# Shaping a minibinder against a bacterial SRPBCC family protein

The target is an SRPBCC family protein from bacteria.

Target sequence: MERSTTVAAAADVAFDRVLGDELTGVFDRGHLLLPAIVGTDPISGGDARWGTRLGQSRRIRLADGGSMVETVRTIDAPTATTYTMGDLTGPFAALYSGVLGEWNFAPEGAGTRVTWRWRLRPKGIAGRLAAPVIAWMWQGYAAKALERIRTALAAPQD

Starting binder: DSLYESDDPKERMEAFVEDLRDFLENSDEVSPEDRAIALAFLDAVFGNPEFVRQFIEHLAAPQ

Every structure described here, like every gain, loss or absence of change, is computed rather than measured.

## The hydrophobic surface around target L129 and V133

Trial 1 makes the replacement V45->M in the binder's second helix, and predicted affinity falls sharply. The valine rests against target L33, V133 and W136, whereas the methionine variant cannot be placed reliably on the target. A compact, branched side chain may fit among these residues where a longer one does not. The starting design remains the running best.

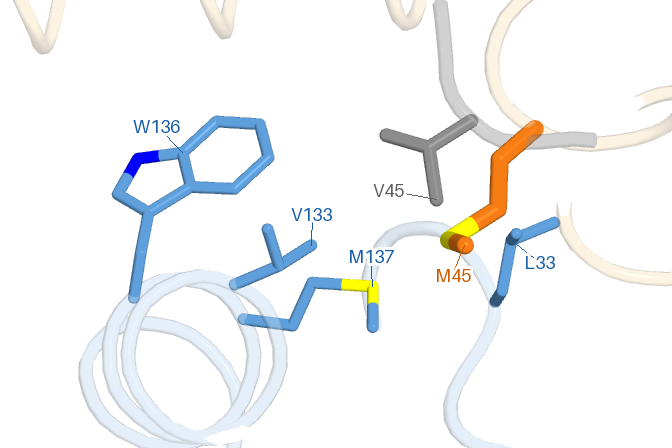
V45->M beside target L33, V133, W136 and M137, with the old side chain in gray, the new one in orange and target residues in blue. Dashes in these pictures mark polar contacts in a single prediction; a bond that most other predictions lack is treated as absent in the text.

Trial 2, F16->Y in the binder's first helix, is predicted to improve binding. Both rings lie against target V133, but tyrosine also forms a hydrogen bond to the backbone of target L129. Adding a polar contact while preserving the packing is a plausible source of the gain. Y16 is carried forward.

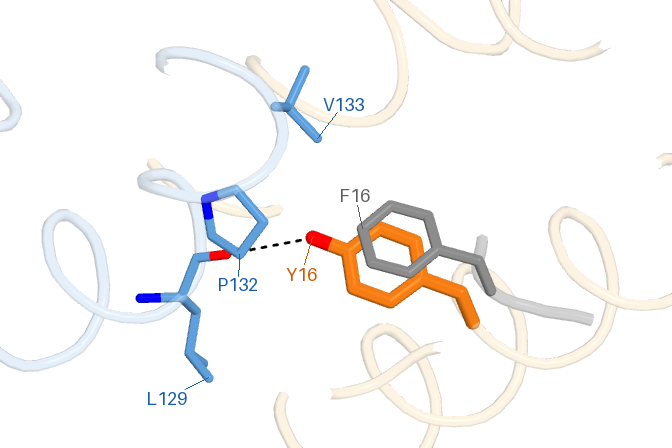
F16->Y with target L129, P132 and V133.

In trial 3, Y16->R is predicted to be very harmful. Arginine makes no lasting contact with the target, giving up both the hydrogen bond and the packing against V133. Elsewhere, target M137 trades its contact with binder F41 for one with binder V45. A flexible, charged side chain is probably a poor substitute for a ring on this nonpolar surface, and Y16 stays.

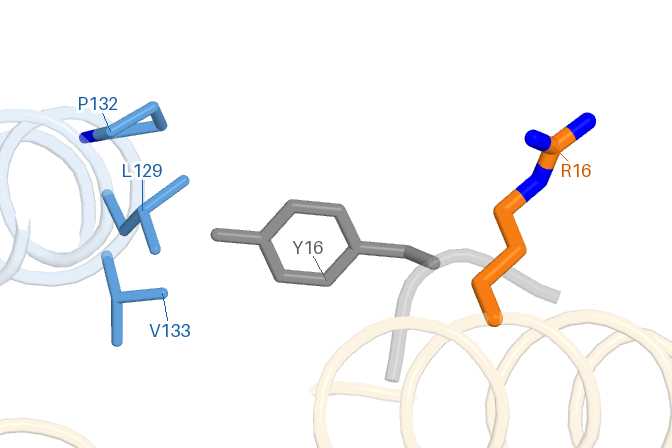
Y16->R near target L129, P132 and V133.

Trial 4 brings L20->H into the binder's first helix, and predicted affinity rises a great deal. Histidine sits against target L129, as leucine does, while binder V45 picks up a contact with target M137. These modest differences do not explain so large an effect. The running best now carries Y16 and H20.

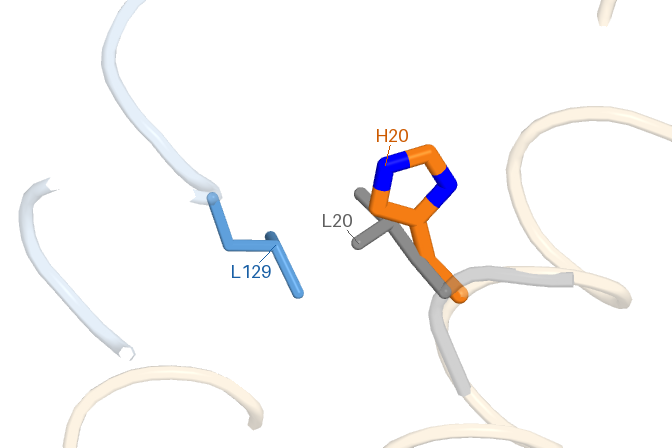
L20->H next to target L129.

## The start of the target helix at I125 and A126

Trial 5, A38->G in the binder's second helix, is predicted to be helpful. Without its methyl group, the residue only grazes target A126. Binder D34, a helical turn away, gains contacts with target G124 and I125, although binder V45 loses target L33. Glycine usually costs a helix some stability, but here it may let the neighbouring turn settle closer to the target. G38 joins Y16 and H20 in the running best.

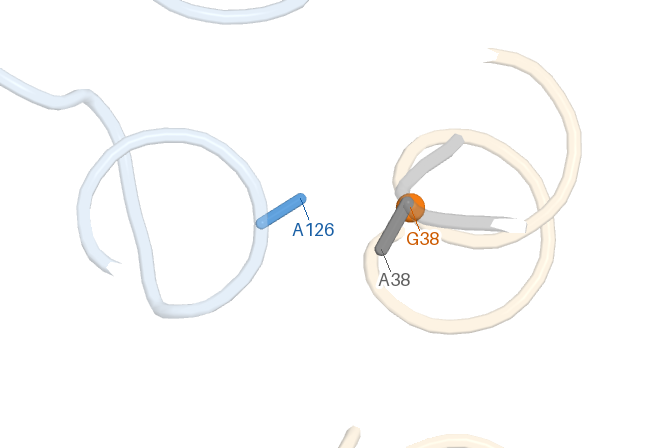
A38->G opposite target A126.

With E29->I in trial 6, predicted affinity falls. This position lies in the loop between the binder's first two helices, where glutamate only brushes target I125 and isoleucine makes fuller contact. Binder D34 also gains a hydrogen bond to the backbone of target A126, and binder V45 and N48 reach target L33. However, V45 leaves target V133 and M137, a loss that may outweigh the additions. E29 is retained.

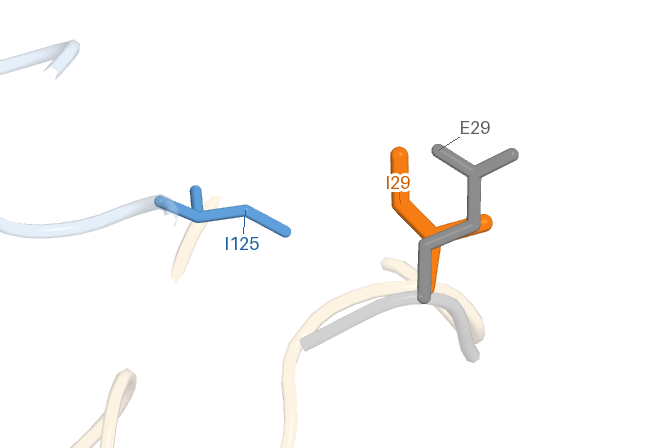
E29->I alongside target I125.

Trial 7 tests D34->F in the binder's second helix, which is predicted to impair binding severely. Aspartate nestles against target G124, I125 and A126 and forms a hydrogen bond to the I125 backbone. The first turn of a helix exposes backbone NH groups, making it a natural partner for a short, negatively charged side chain. Phenylalanine is bulky and cannot supply that bond, which may be why no dependable bound arrangement emerges. D34 stays.

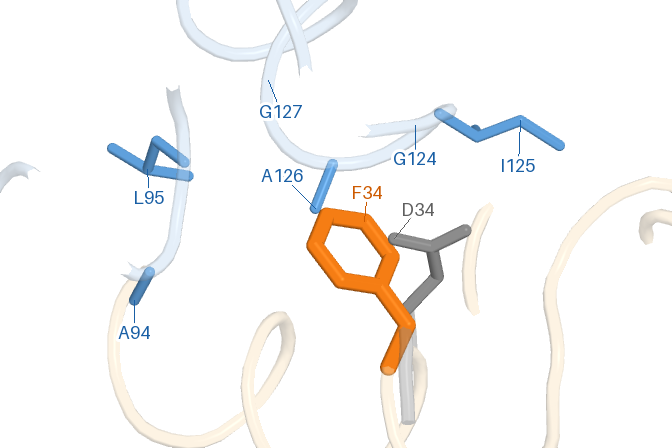
D34->F laid onto the earlier design's pose, with target A94, L95 and G124 through G127.

The replacement in trial 8, G38->W, is predicted to be strongly harmful. Where glycine scarcely meets target A126, tryptophan spreads across A126, L129 and A130. At the same time, binder D34 loses its contacts with target G124 and A126 and its hydrogen bond to I125. The large ring seems to wedge D34 out of place, consistent with glycine's advantage over alanine. The running best keeps G38.

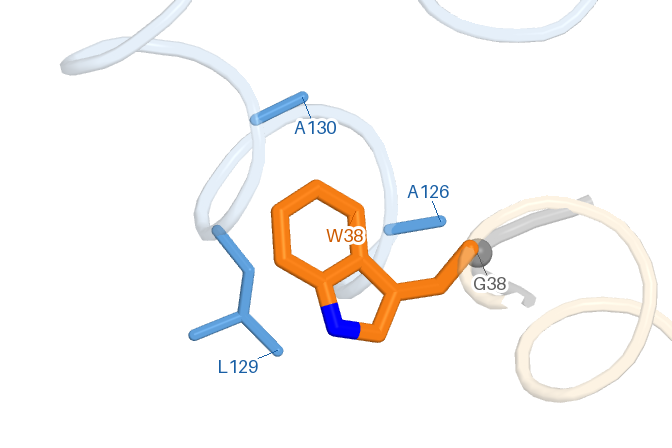
G38->W with target A126, L129 and A130.

## Along the target helix from I125 to W136

Trial 9 restores the starting residue with Y16->F, and this is predicted to be harmless, leaving binding about the same. Either ring rests on target V133, and in the current running best the tyrosine no longer shows its hydrogen bond to target L129. The value of the hydroxyl therefore seems to depend on the rest of the design. With no clear gain from the reversal, Y16 remains.

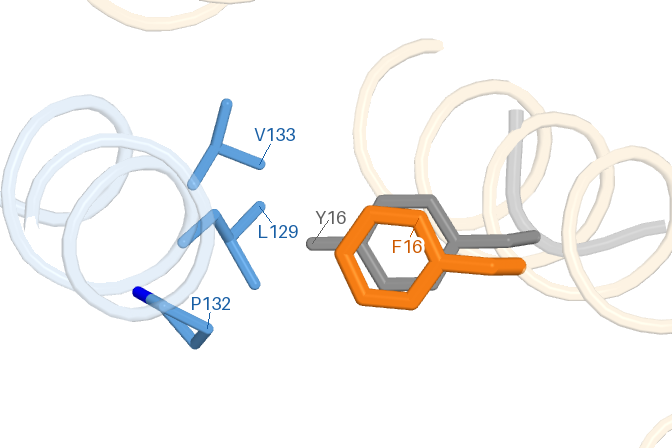
Y16->F beside target L129, P132 and V133.

Trial 10 places H58->I in the binder's third helix, and predicted affinity drops steeply. Histidine lies against target W136, while the isoleucine variant has no trustworthy position on the target. A flat ring may suit the tryptophan better than a branched aliphatic group, however hydrophobic. H58 is kept.

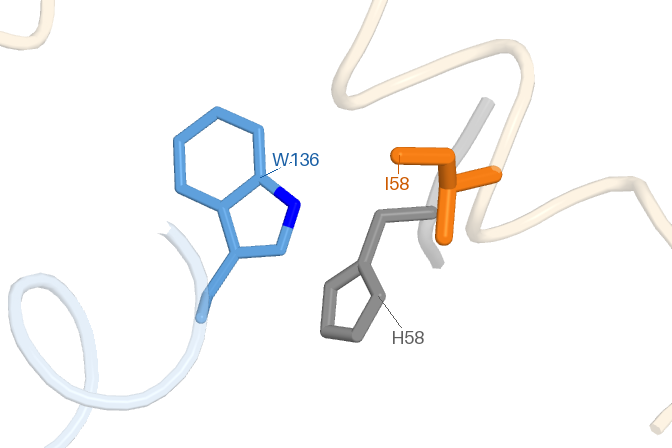
H58->I superimposed on the earlier design's pose, next to target W136.

In trial 11, D34->W is predicted to do great harm. The aspartate's snug fit against target G124, I125 and A126 gives way to a complex too uncertain to interpret. As with phenylalanine, the likely problem is a large aromatic group that cannot reproduce the hydrogen bond to the I125 backbone. The running best is unchanged.

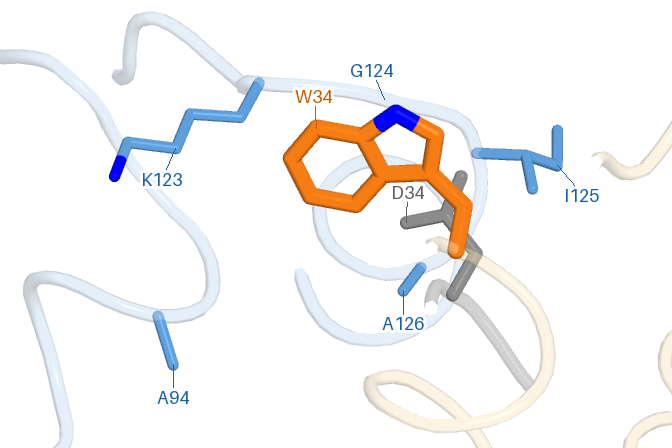
D34->W among target A94, K123, G124, I125 and A126.

Trial 12, Y16->N, is predicted to weaken binding greatly. Tyrosine covers target V133, but with asparagine the binder finds no convincing placement. A short polar amide probably offers too little nonpolar surface to stand in for the ring, so Y16 is retained.

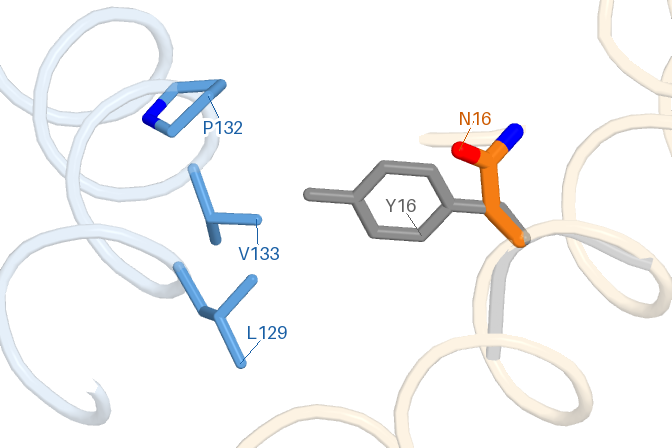
Y16->N overlaid on the earlier design's pose, with target L129, P132 and V133.

Trial 13 tries Y16->H, and predicted affinity falls a long way. The tyrosine's contact with target V133 has no reliable counterpart, because the variant's binding geometry is uncertain. Histidine is aromatic, but it is smaller and more polar than tyrosine or phenylalanine. Taken together, the variants suggest that this position needs a large, mostly nonpolar ring. Y16 stays.

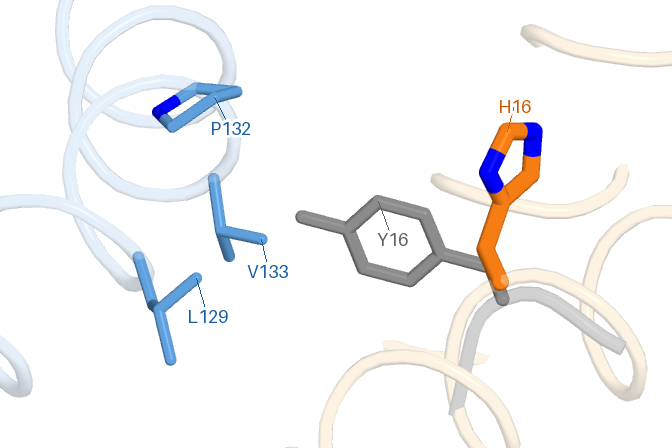
Y16->H laid onto the earlier design's pose, near target L129, P132 and V133.

For trial 14, F46->R in the binder's second helix is predicted to be highly damaging. Phenylalanine presses on target V133, whereas arginine finds no consistent partner on the target. Binder V45 also loses V133, and binder F41 loses target I134. New contacts from binder N48 to target L33, and from binder F51 to target V133 and W136, do not compensate. The charge appears to unsettle the hydrophobic centre of the interface, and F46 is kept.

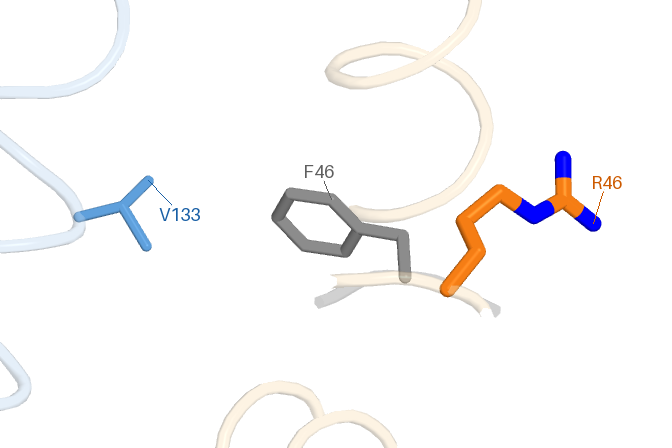
F46->R facing target V133.

Trial 15 makes the replacement D34->N, which is predicted to impair binding, though less than the aromatic replacements there. Asparagine touches target I125 and A126 and hydrogen bonds to the backbone of each, but lacks the aspartate's contact with target G124. Binder F23 also gains a contact with I125. The added contacts do not account for the decline, and one possibility is that the start of the target helix prefers a negative charge to a neutral amide. D34 remains.

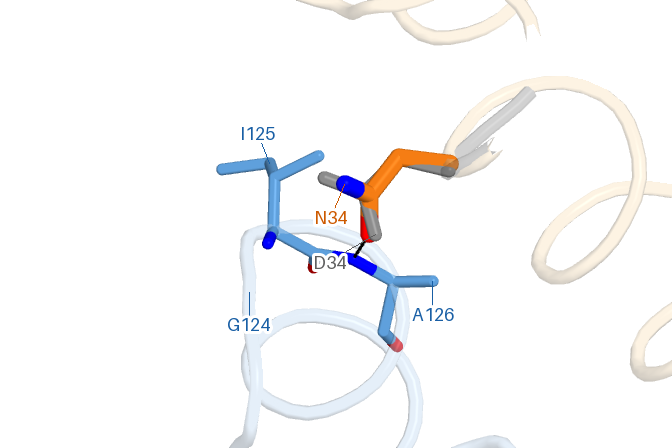
D34->N with target G124, I125 and A126.

With H20->M in trial 16, predicted affinity holds about level. Histidine leans on target L129, while methionine only skims it. Close packing there is apparently not what sets histidine apart from the starting leucine, which also contacts L129. The preference remains unexplained, and the running best keeps H20.

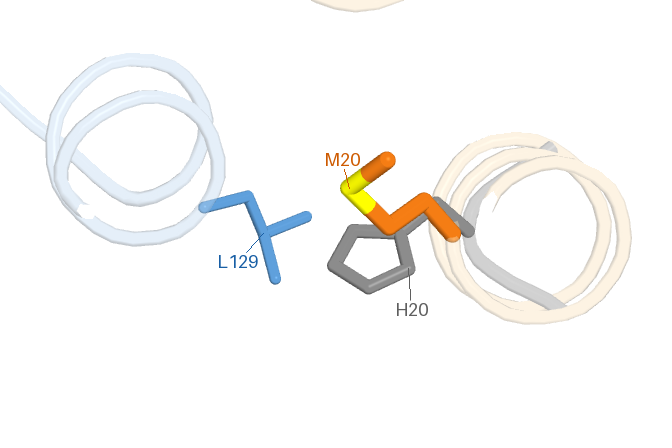
H20->M beside target L129.

## The binder's third helix and target W136

Trial 17, Q54->F, is predicted to be severely harmful. In the running best, glutamine lies alongside target W136, and with phenylalanine the complex cannot be modelled with any assurance. Aromatic rings often pair well with tryptophan, but this site may lack room for a rigid ring or may favor a polar group. Q54 is retained.

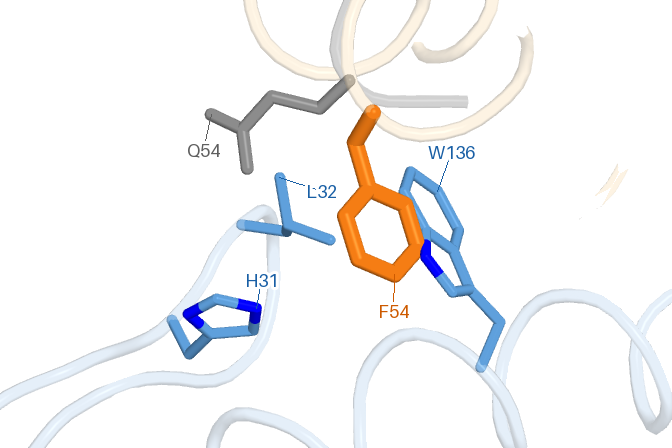
Q54->F superimposed on the earlier design's pose, with target H31, L32 and W136.

In trial 18, F55->I lowers predicted affinity by a wide margin. Isoleucine still meets target W136, and binder H58 gains a hydrogen bond to that residue, but binder F46 loses its contact with target V133. The phenylalanine may help hold neighbouring binder side chains in position, in addition to touching the target itself. F55 stays.

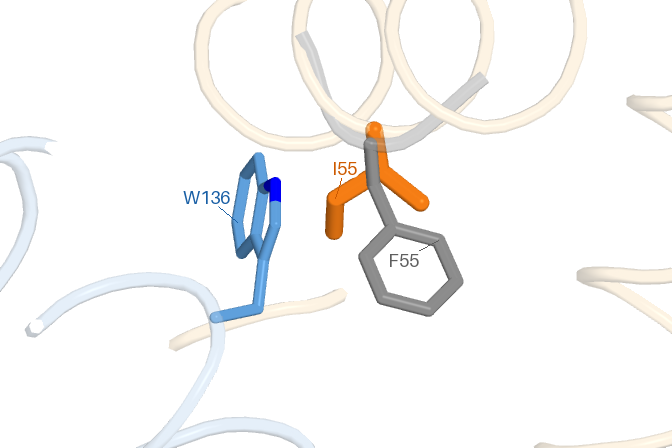
F55->I against target W136.

## The interface as a whole

The best design overall is F16->Y + L20->H + A38->G. It is predicted to bind far better than the starting design, and its interface is modelled with confidence.

Final binder: DSLYESDDPKERMEAYVEDHRDFLENSDEVSPEDRAIGLAFLDAVFGNPEFVRQFIEHLAAPQ

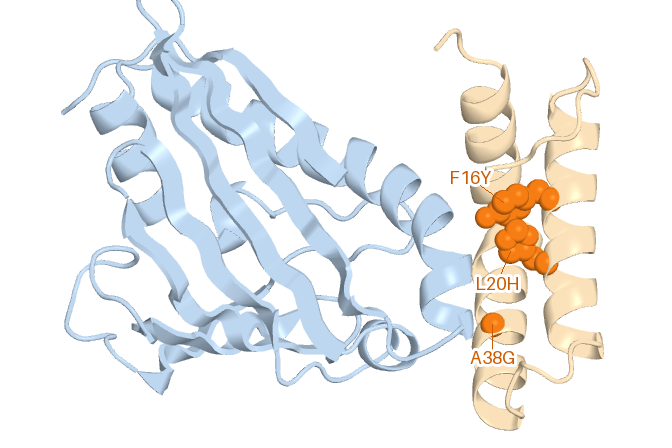
The whole final complex, with the target in pale blue, the binder in pale orange and the side chains that differ from the start as orange spheres.

The predictions favor a binder that covers the target's hydrophobic helix from I125 to M137 with closely fitted side chains. Around target V133, they favor tyrosine or phenylalanine at binder position 16, a compact valine at 45 and phenylalanine at 46. Around target W136, they prefer binder Q54, F55 and H58, although each is compared with only one alternative. Binder F23, L24, V30, I37, F41 and F51 supply further nonpolar contacts, but their preferences are untested.

At the start of the target helix, the predictions favor aspartate at binder position 34 to meet the backbone, with glycine at 38 apparently leaving room for a close approach. At binder position 20, histidine does much better than leucine, and methionine does about as well as histidine.

The changes to avoid, on these predictions, are bulky rings at binder positions 34, 38 and 54, arginine at 16 or 46, smaller polar residues at 16, methionine at 45, and isoleucine at 29, 55 or 58. Added hydrophobic contact is not favored when it comes at the expense of the packing on target V133 or the hydrogen bond from binder D34.